Designing a nanobody against a bacterial virulence factor domain-containing protein

The target is a bacterial virulence factor domain-containing protein, possibly a single domain of it.

Target sequence: MAVYQVLYWRDIPAQVRVFGGSSGGRRPLSRPMPDWFQQEIDRVAMRDGLTGTDAYLDEWQWSGKQEWPGEEEEVEAVAEAVLKQLEDGYDRG

Starting nanobody: QLQLVESGGGLVQAGGSMRLSCAASRNIRNYIMGWHRQAPGKQRELVAKIIIIVGFYADSVKGRFTISRDNTKNTVYLQMNSLKVEDTAVYYCAARKYNRAWSYWGQGTQVTVSS

In silico complex, binder last:
Amino acid sequence: MAVYQVLYWRDIPAQVRVFGGSSGGRRPLSRPMPDWFQQEIDRVAMRDGLTGTDAYLDEWQWSGKQEWPGEEEEVEAVAEAVLKQLEDGYDRG
Amino acid sequence: QLQLVESGGGLVQAGGSMRLSCAASRNIRNYIMGWHRQAPGKQRELVAKIIIIVGFYADSVKGRFTISRDNTKNTVYLQMNSLKVEDTAVYYCAARKYNRAWSYWGQGTQVTVSS
């Protein structure tokens, strides 16, 4: 099964990485979220006075590794599916 | 108004498994959902939260508990495996919007783990 992690700043996803694949590569496949997610991070950080502070940096974290629940094992396809679900599910407010 | 109702709690032996459910009164697609617990004499603590499809867990439950959601059923689940006596608590389903405090709470369901 493909396994993935998501890099978050607070509640906002920024990057997906997917582990596995039939070739057994050492590095996971990494894909950034669409650019507006970083713009959203910047907006929230500015709103809350975190820009340029250690508090801003402290909010970055990777999720734990999660199994992709479908039968798809191609890392590119899994990454695209995860990115799509994250983009479609994110509510700007 | 979003209403949350927990079910599935009860008595279980240590090492056992239990699945909690949280039914929501309306669509939860746009909410961050979570499970908190409160043991007697202790502060309520976050156990797990799910942001879209990604679960986050307290260190004390990592590898044993799994949060999931089914937006088509407006339901959130907590699968609890390898239960310990220390997991005994009232478990609360909760919901919040992005970048906001937990605003909606269920009434809780008791989980008791016996040795």
């Amino acid at each position: 099964m493909a396994v993935y992690q998501v890099l978050y700043w607070r509640d906002i996803p920024a990057q997906v990485r997917v582990f596995g694949g039939s070739s057994g590569g050492r590095r996971p496949l990494s894909r950034p979220m669409p650019d507006w997610f970083q713009q959203e991070i910047d907006r929230v950080a500015m709103r809350d006075g975190l820009t340029g502070t250690d508090a801003y940096l402290d909010e970055w974290q990777w999720s734990g590794k999660q199994e992709w629940p479908g039968e798809e094992e191609e890392v590119e396809a899994v990454a695209e599916a995860v990115l799509k679900q994250l983009e479609d599910g994110y509510d700007r407010g | 108004q979003l209403q949350l109702v927990e079910s599935g709690g009860g008595l279980v032996q240590a090492g056992g498994s239990m699945r909690l459910s949280c039914a929501a009164s309306r669509n939860i697609r746009n909410y961050i959902m979570g499970w908190h617990r409160q043991a007697p004499g202790k502060q309520r603590e976050l156990v797990a939260k799910i942001i879209i499809i990604v679960g986050f867990y307290a260190d004390s439950v990592k590898g044993r508990f799994t949060i999931s959601r089914d937006n088509t059923k407006n339901t959130v689940y907590l699968q609890m495996n390898s239960l310990k006596v220390e997991d005994t608590a009232v478990y609360y389903c909760a919901a919040r919007k992005y970048n906001r405090a937990w605003s909606y709470w269920g009434q809780g369901t008791q989980v008791t783990v016996s040795s």

Every structure described here, like every gain, loss or tie, is computed rather than measured.

Problem: How does a nanobody with Arg96 to His and Tyr98 to Ile compare with the starting design in predicted affinity?

Solution: It falls far short. Originally, Arg96 forms a salt bridge with target Asp11, while Tyr98 rests against target Asp11, Tyr90 and Asp91. The variant cannot be placed reliably on the target. Losing the charge, the ring or both may be responsible.

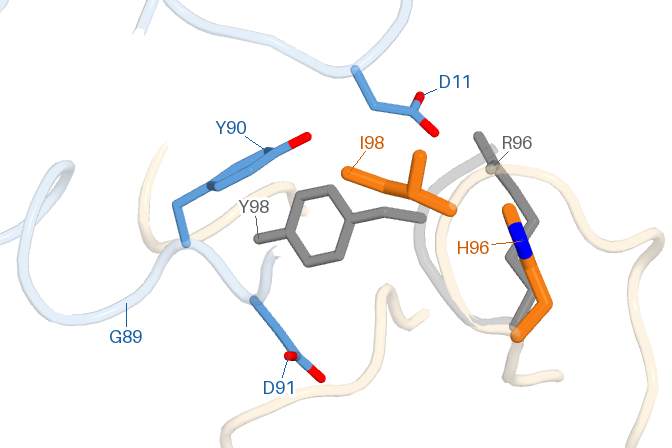
Arg96 to His and Tyr98 to Ile laid onto the earlier pose, with old side chains gray, new ones orange, and target Asp11, Tyr90 and Asp91 blue. Each close-up shows one of several predicted models, with close polar atoms joined by dashes; the description keeps to bonds found in a majority of the models.

Problem: In what direction, if any, does Lys97 to Arg move predicted binding?

Solution: It stays about level. Either positive side chain pairs with target Asp91. Binder Asn99 adds a contact with target Val44 to no evident benefit, and Lys97 stays.

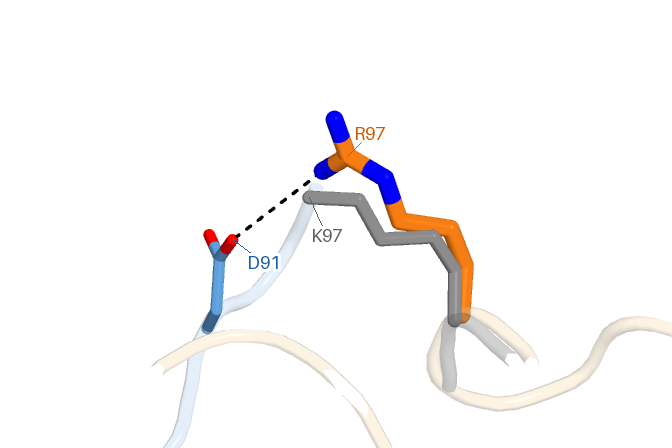
Lys97 to Arg beside target Asp91.

Problem: Do Gly55 to Thr and Phe56 to Arg together compromise binding?

Solution: Yes, predicted binding suffers badly. The Gly55 backbone had hydrogen-bonded to target Gln66, and Phe56 had lain against target Tyr8 and Ser63. No dependable arrangement emerges now. The loop may need glycine's flexibility, the aromatic ring or both.

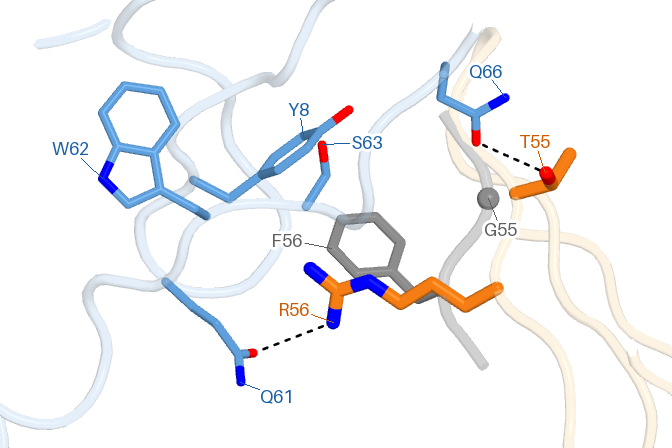
Gly55 to Thr and Phe56 to Arg near target Tyr8, Ser63 and Gln66.

Problem: How does Val54 to Ala compare with the running best?

Solution: It is predicted to bind better and becomes the running best. Alanine keeps valine's contacts with target Val6 and Tyr8. Binder Gly55 gains a backbone hydrogen bond with target Gly64, binder Phe56 reaches target Trp62, and binder Ile53 trades target Gln85 for Leu86. The smaller side chain may let the loop settle differently.

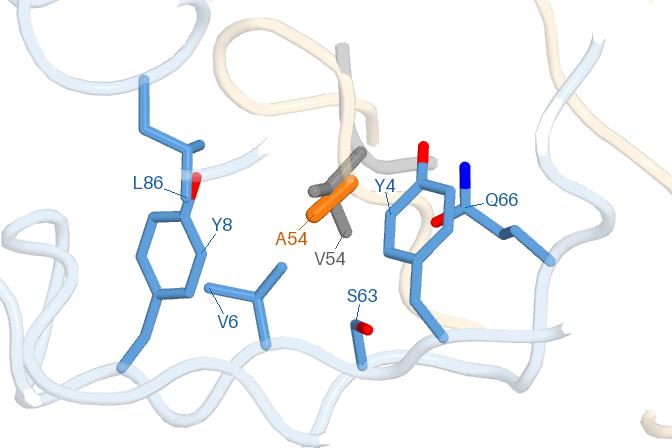
Val54 to Ala with target Val6, Tyr8 and Leu86.

Problem: Which way, if any, do Ile52 to Tyr and Phe56 to Thr move predicted binding?

Solution: Sharply downward. Ile52 had touched target Leu86, Gly89 and Tyr90, while Phe56 had covered target Tyr8 and Gln61 through Ser63. The new placement is uncertain, so crowding at 52 and lost ring contact at 56 both remain possible causes.

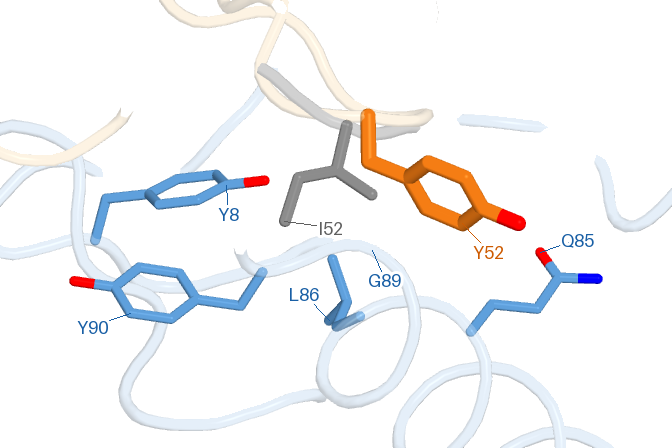
Ile52 to Tyr near target Leu86, Gly89 and Tyr90.

Problem: Does Ala54 to Arg compromise binding relative to the running best?

Solution: Yes, the predicted loss is large, with no trustworthy model of the complex. Alanine sits against target Val6 and Tyr8, a largely nonpolar spot that probably cannot accommodate a long, charged side chain.

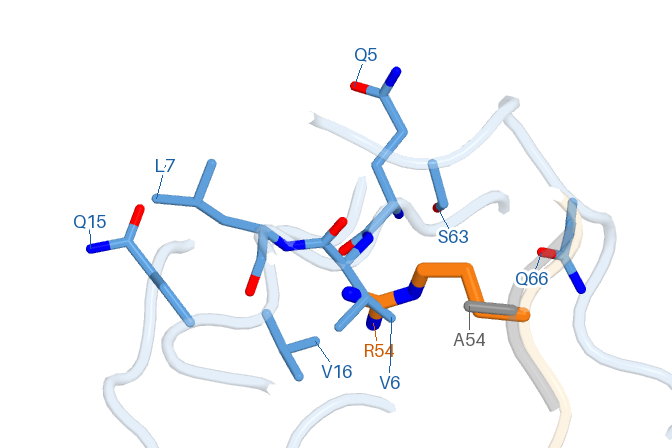
Ala54 to Arg laid onto the earlier pose, near target Val6, Ser63 and Gln66.

Problem: How does Ile51 to Arg measure up in predicted affinity?

Solution: It falls far below the running best. Ile51 leans on target Tyr8 and hydrogen-bonds to it through the backbone. With arginine the binder finds no convincing position, suggesting that a compact hydrocarbon suits this site.

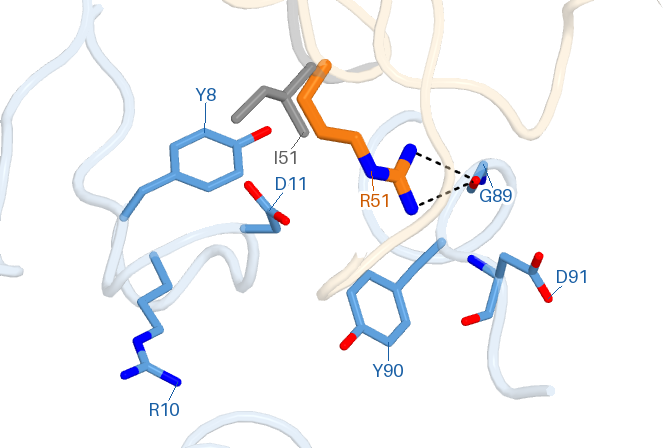
Ile51 to Arg with target Tyr8, Arg10 and Asp11.

Problem: In what direction, if any, do Asn30 to Arg and Tyr98 to Phe move predicted binding?

Solution: Upward, and both substitutions are carried forward. Position 30 still touches target Asp91, position 98 still meets target Asp11, Tyr90 and Asp91, and binder Ile53 regains target Gln85. Arginine may complement the acidic surface, and phenylalanine keeps the ring without a hydroxyl to bury, but this design cannot separate their effects.

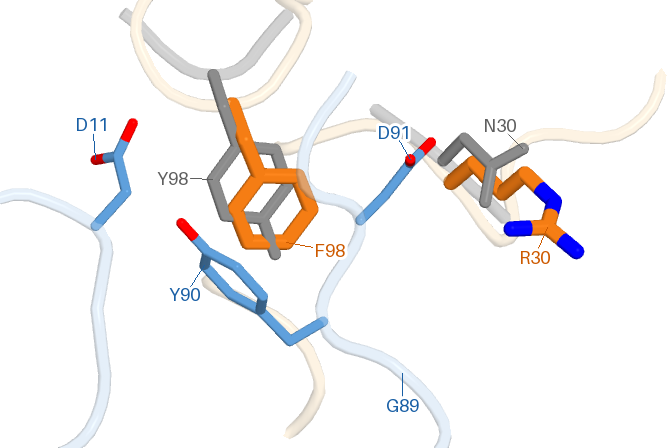
Asn30 to Arg and Tyr98 to Phe near target Asp11, Tyr90 and Asp91.

Problem: Does Ile51 to Glu compromise binding?

Solution: Yes, predicted binding drops steeply, and the binder's placement becomes unreliable. Both charges have now fared poorly here, so losing isoleucine's fit against target Tyr8 is a likelier explanation than the sign of the charge.

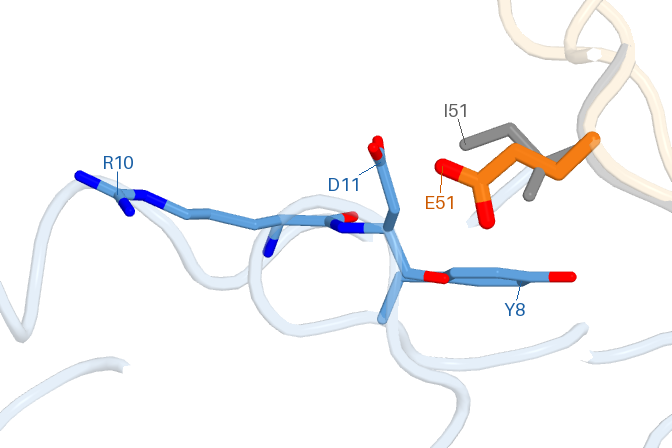
Ile51 to Glu laid onto the earlier pose, beside target Tyr8, Arg10 and Asp11.

Problem: How does Ala54 to Val compare with the running best?

Solution: It comes out ahead in predicted affinity, so valine returns. Position 54 still touches target Val6 and Tyr8. Binder Ile51 gains target Asp11 and binder Asn99 gains target Val44, while the links to target Gly64 and Trp62 vanish and binder Phe98 leaves target Asp11. These exchanges do not explain the reversal, though the preference may depend on Arg30 and Phe98 now being in the binder.

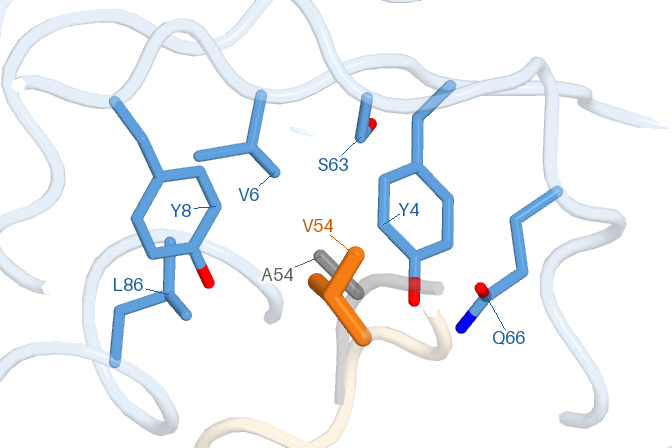
Ala54 to Val with target Val6, Tyr8 and Gln66.

Problem: Which way, if any, does Ile53 to Thr move predicted binding?

Solution: Downward. Threonine keeps contact with target Gln85 but loses target Tyr4. The backbone hydrogen bonds from binder positions 53 and 55 to target Gln66 disappear, and binder Val54 leaves target Val6. Isoleucine probably helps seat this whole stretch.

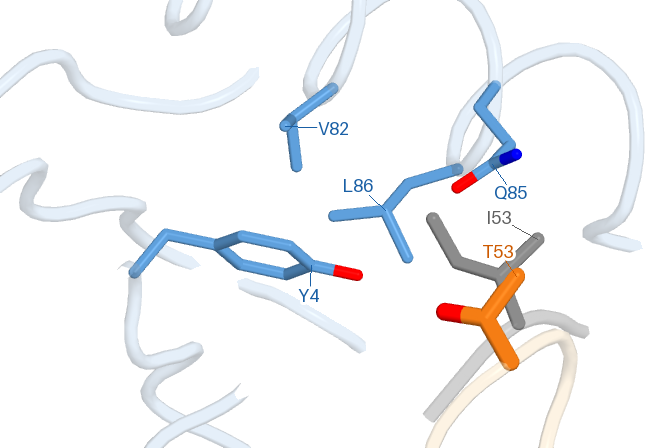
Ile53 to Thr near target Tyr4, Gln85 and Leu86.

Problem: Does Phe98 to Arg compromise binding?

Solution: Yes, by a wide predicted margin. The ring had rested on target Tyr90 and Asp91. Arginine forms a salt bridge with target Glu40 and hydrogen bonds to target Tyr90 and the Asp91 backbone, but binder Asn99 loses target Val44 and its own bond to Tyr90. The new polar bonds may not repay the cost of stripping water from a charge and disturbing a neighbor.

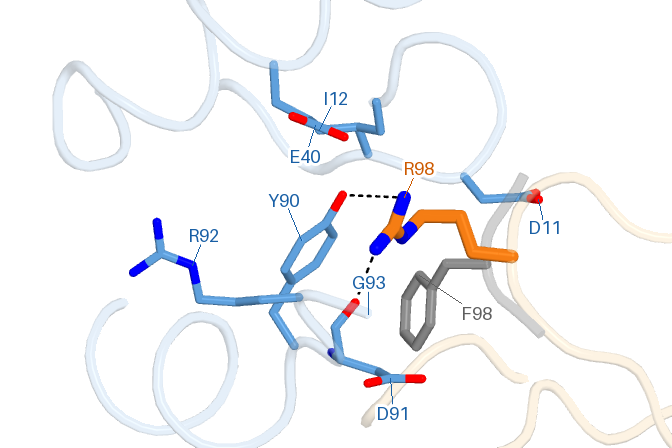
Phe98 to Arg with target Glu40, Tyr90 and Asp91.

Problem: How does Asn99 to Leu compare in predicted affinity?

Solution: It closely matches the running best, and Asn99 stays. Leucine keeps the backbone bond to target Asp11 and the contact with target Ile12. It gives up target Val44 and hydrogen bonds to target Arg47 and Tyr90, but lies against target Arg10 and Asp11. Binder Arg100 also no longer sits near the like charge of target Arg47, so gains and losses may cancel.

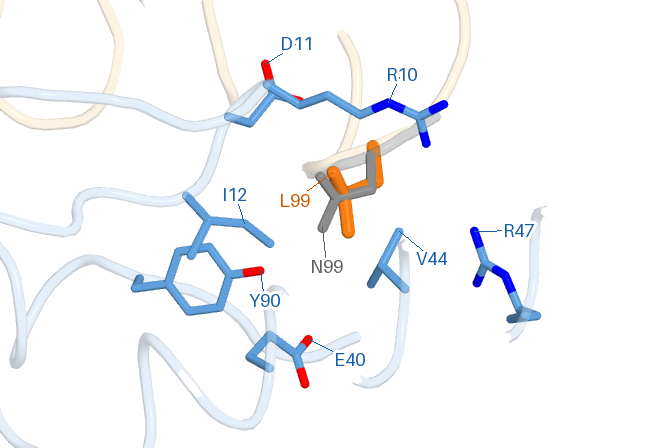
Asn99 to Leu among target Asp11, Ile12, Val44 and Arg47.

Problem: In what direction, if any, does Val54 to Tyr move predicted binding?

Solution: Far downward. Tyrosine adds target Ser63 and Leu86 to valine's contacts, and the loop's backbone bonds rearrange, forming to target Tyr4 and Gly64 as others to target Tyr8 and Gln66 break. Binder Phe56 also leaves target Ser63. The bulky ring probably pushes the loop out of its preferred position.

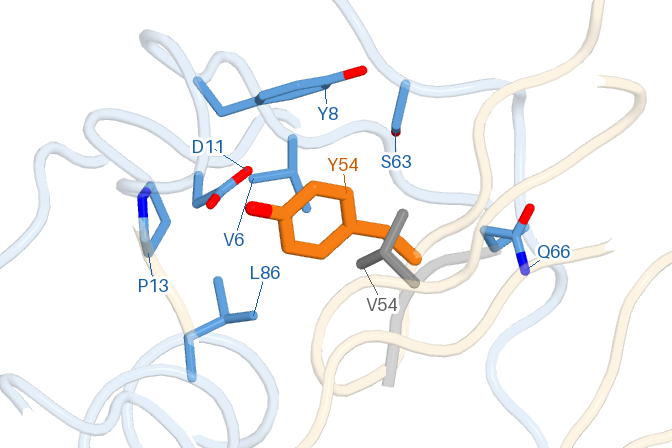
Val54 to Tyr with target Val6, Tyr8, Ser63 and Leu86.

Problem: Does Ile51 to Tyr compromise binding?

Solution: Yes, the predicted penalty is heavy, and no credible bound structure results. Even an uncharged ring cannot replace isoleucine against target Tyr8, which suggests that size and shape matter here too.

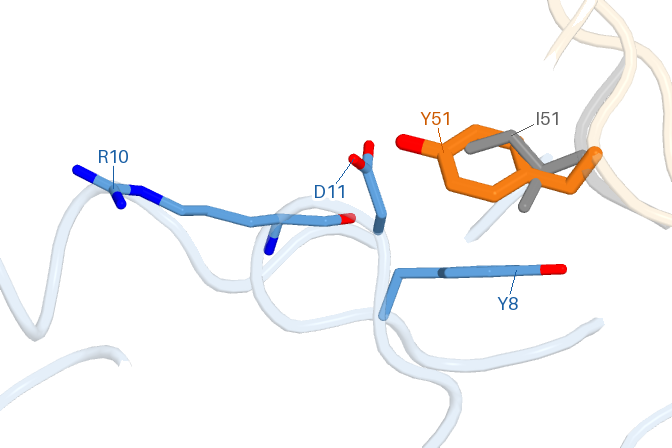
Ile51 to Tyr laid onto the earlier pose, near target Tyr8, Arg10 and Asp11.

Problem: How does Ile53 to Phe stand against the running best?

Solution: It trails far behind in predicted affinity. The ring keeps target Tyr4 and Gln85 and adds Leu86, but its backbone bond to target Gln66 is lost, and binder Val54 leaves target Val6. Threonine shared both losses, so isoleucine's shape seems to matter beyond its hydrophobicity.

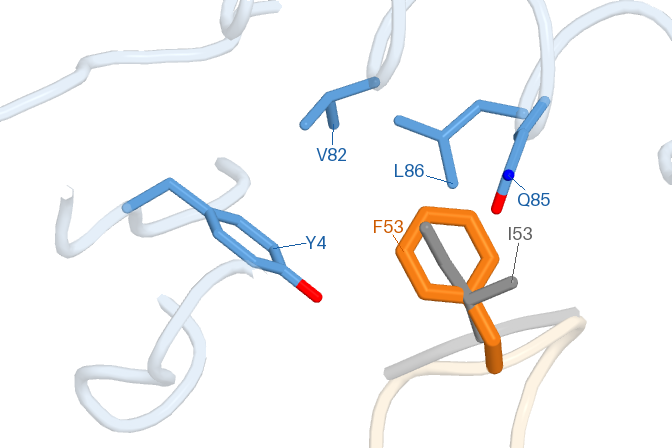
Ile53 to Phe beside target Tyr4, Gln85 and Leu86.

Problem: Which way, if any, does Phe98 to Glu move predicted binding?

Solution: Steeply downward. Glutamate touches target Asp11 and Tyr90 but loses Asp91, and binder Asn99 again loses target Val44 and its bond to Tyr90. Besides removing the ring, this substitution puts a negative charge near two aspartates, which probably repel it.

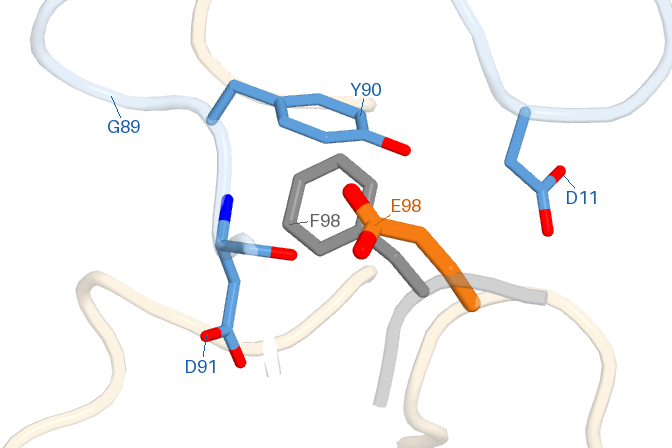
Phe98 to Glu with target Asp11, Tyr90 and Asp91.

Problem: Does Ile52 to Thr compromise binding?

Solution: No, it is a predicted improvement and becomes the running best. Threonine keeps target Leu86 but releases Gly89 and Tyr90. Binder Arg30 and Phe98 now reach target Gly89, and Phe98 regains target Asp11. The smaller residue may let the other loops close in, apparently outweighing binder Ile51's loss of target Asp11 and of its backbone bond to target Tyr8.

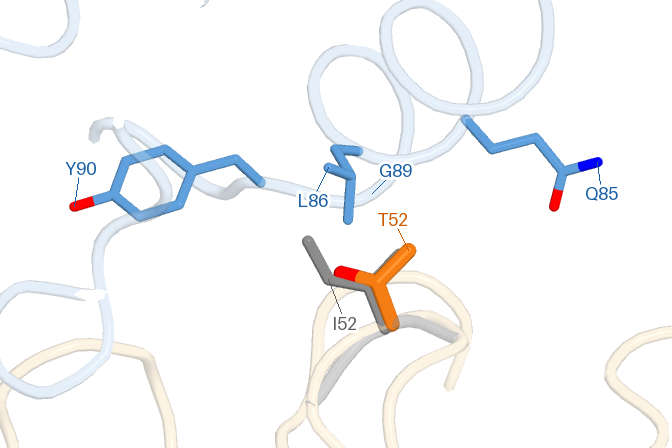
Ile52 to Thr near target Leu86, Gly89 and Tyr90.

Problem: How does Phe98 to Tyr compare with the running best?

Solution: It falls short in predicted affinity. Tyrosine keeps target Asp11 and Tyr90 but loses Gly89 and Asp91. Binder Arg30 also loses target Gly89 and a hydrogen bond to the backbone of target Asp88. The added hydroxyl seems to disturb a close fit.

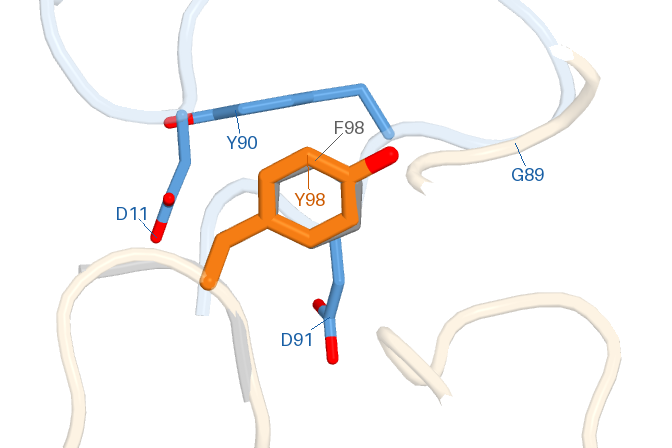
Phe98 to Tyr among target Asp11, Gly89, Tyr90 and Asp91.

The best design overall carries Asn30 to Arg, Ile52 to Thr and Tyr98 to Phe. It is predicted to bind far better than the start, and its interface is modelled with confidence.

Final nanobody: QLQLVESGGGLVQAGGSMRLSCAASRNIRRYIMGWHRQAPGKQRELVAKIITIVGFYADSVKGRFTISRDNTKNTVYLQMNSLKVEDTAVYYCAARKFNRAWSYWGQGTQVTVSS

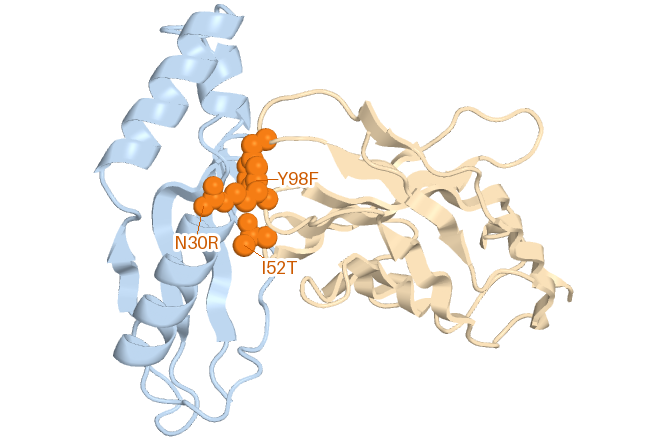
The final complex, with the target pale blue, the binder pale orange, and the side chains of binder Arg30, Thr52 and Phe98 as orange spheres.

The predictions favor a closely fitted, mostly nonpolar CDR2 loop: Ile51 against target Tyr8, Ile53 against target Tyr4 and Gln85, and a small residue at 54, here valine, against target Val6 and Tyr8. Backbone bonds from binder Ile53 and Gly55 reach target Gln66. Binder Gly55 and Phe56 seem worth keeping, though neither is changed alone. At binder position 52, beside target Leu86, threonine is favored over isoleucine.

In CDR3, the predictions favor Phe98 against target Gly89 through Asp91, with positive side chains at binder positions 96 and 97 pairing with target Asp11 and Asp91. Position 97 accepts lysine or arginine, and 99 asparagine or leucine. Binder Arg30 joins this patch, although its separate contribution is unknown. The substitutions to avoid are charged or bulky residues at binder positions 51 and 54, threonine or phenylalanine at 53, and either charge or an added hydroxyl at 98. Extra contacts alone are a poor guide, since the predictions tend to favor side chains that also leave their neighbors well seated.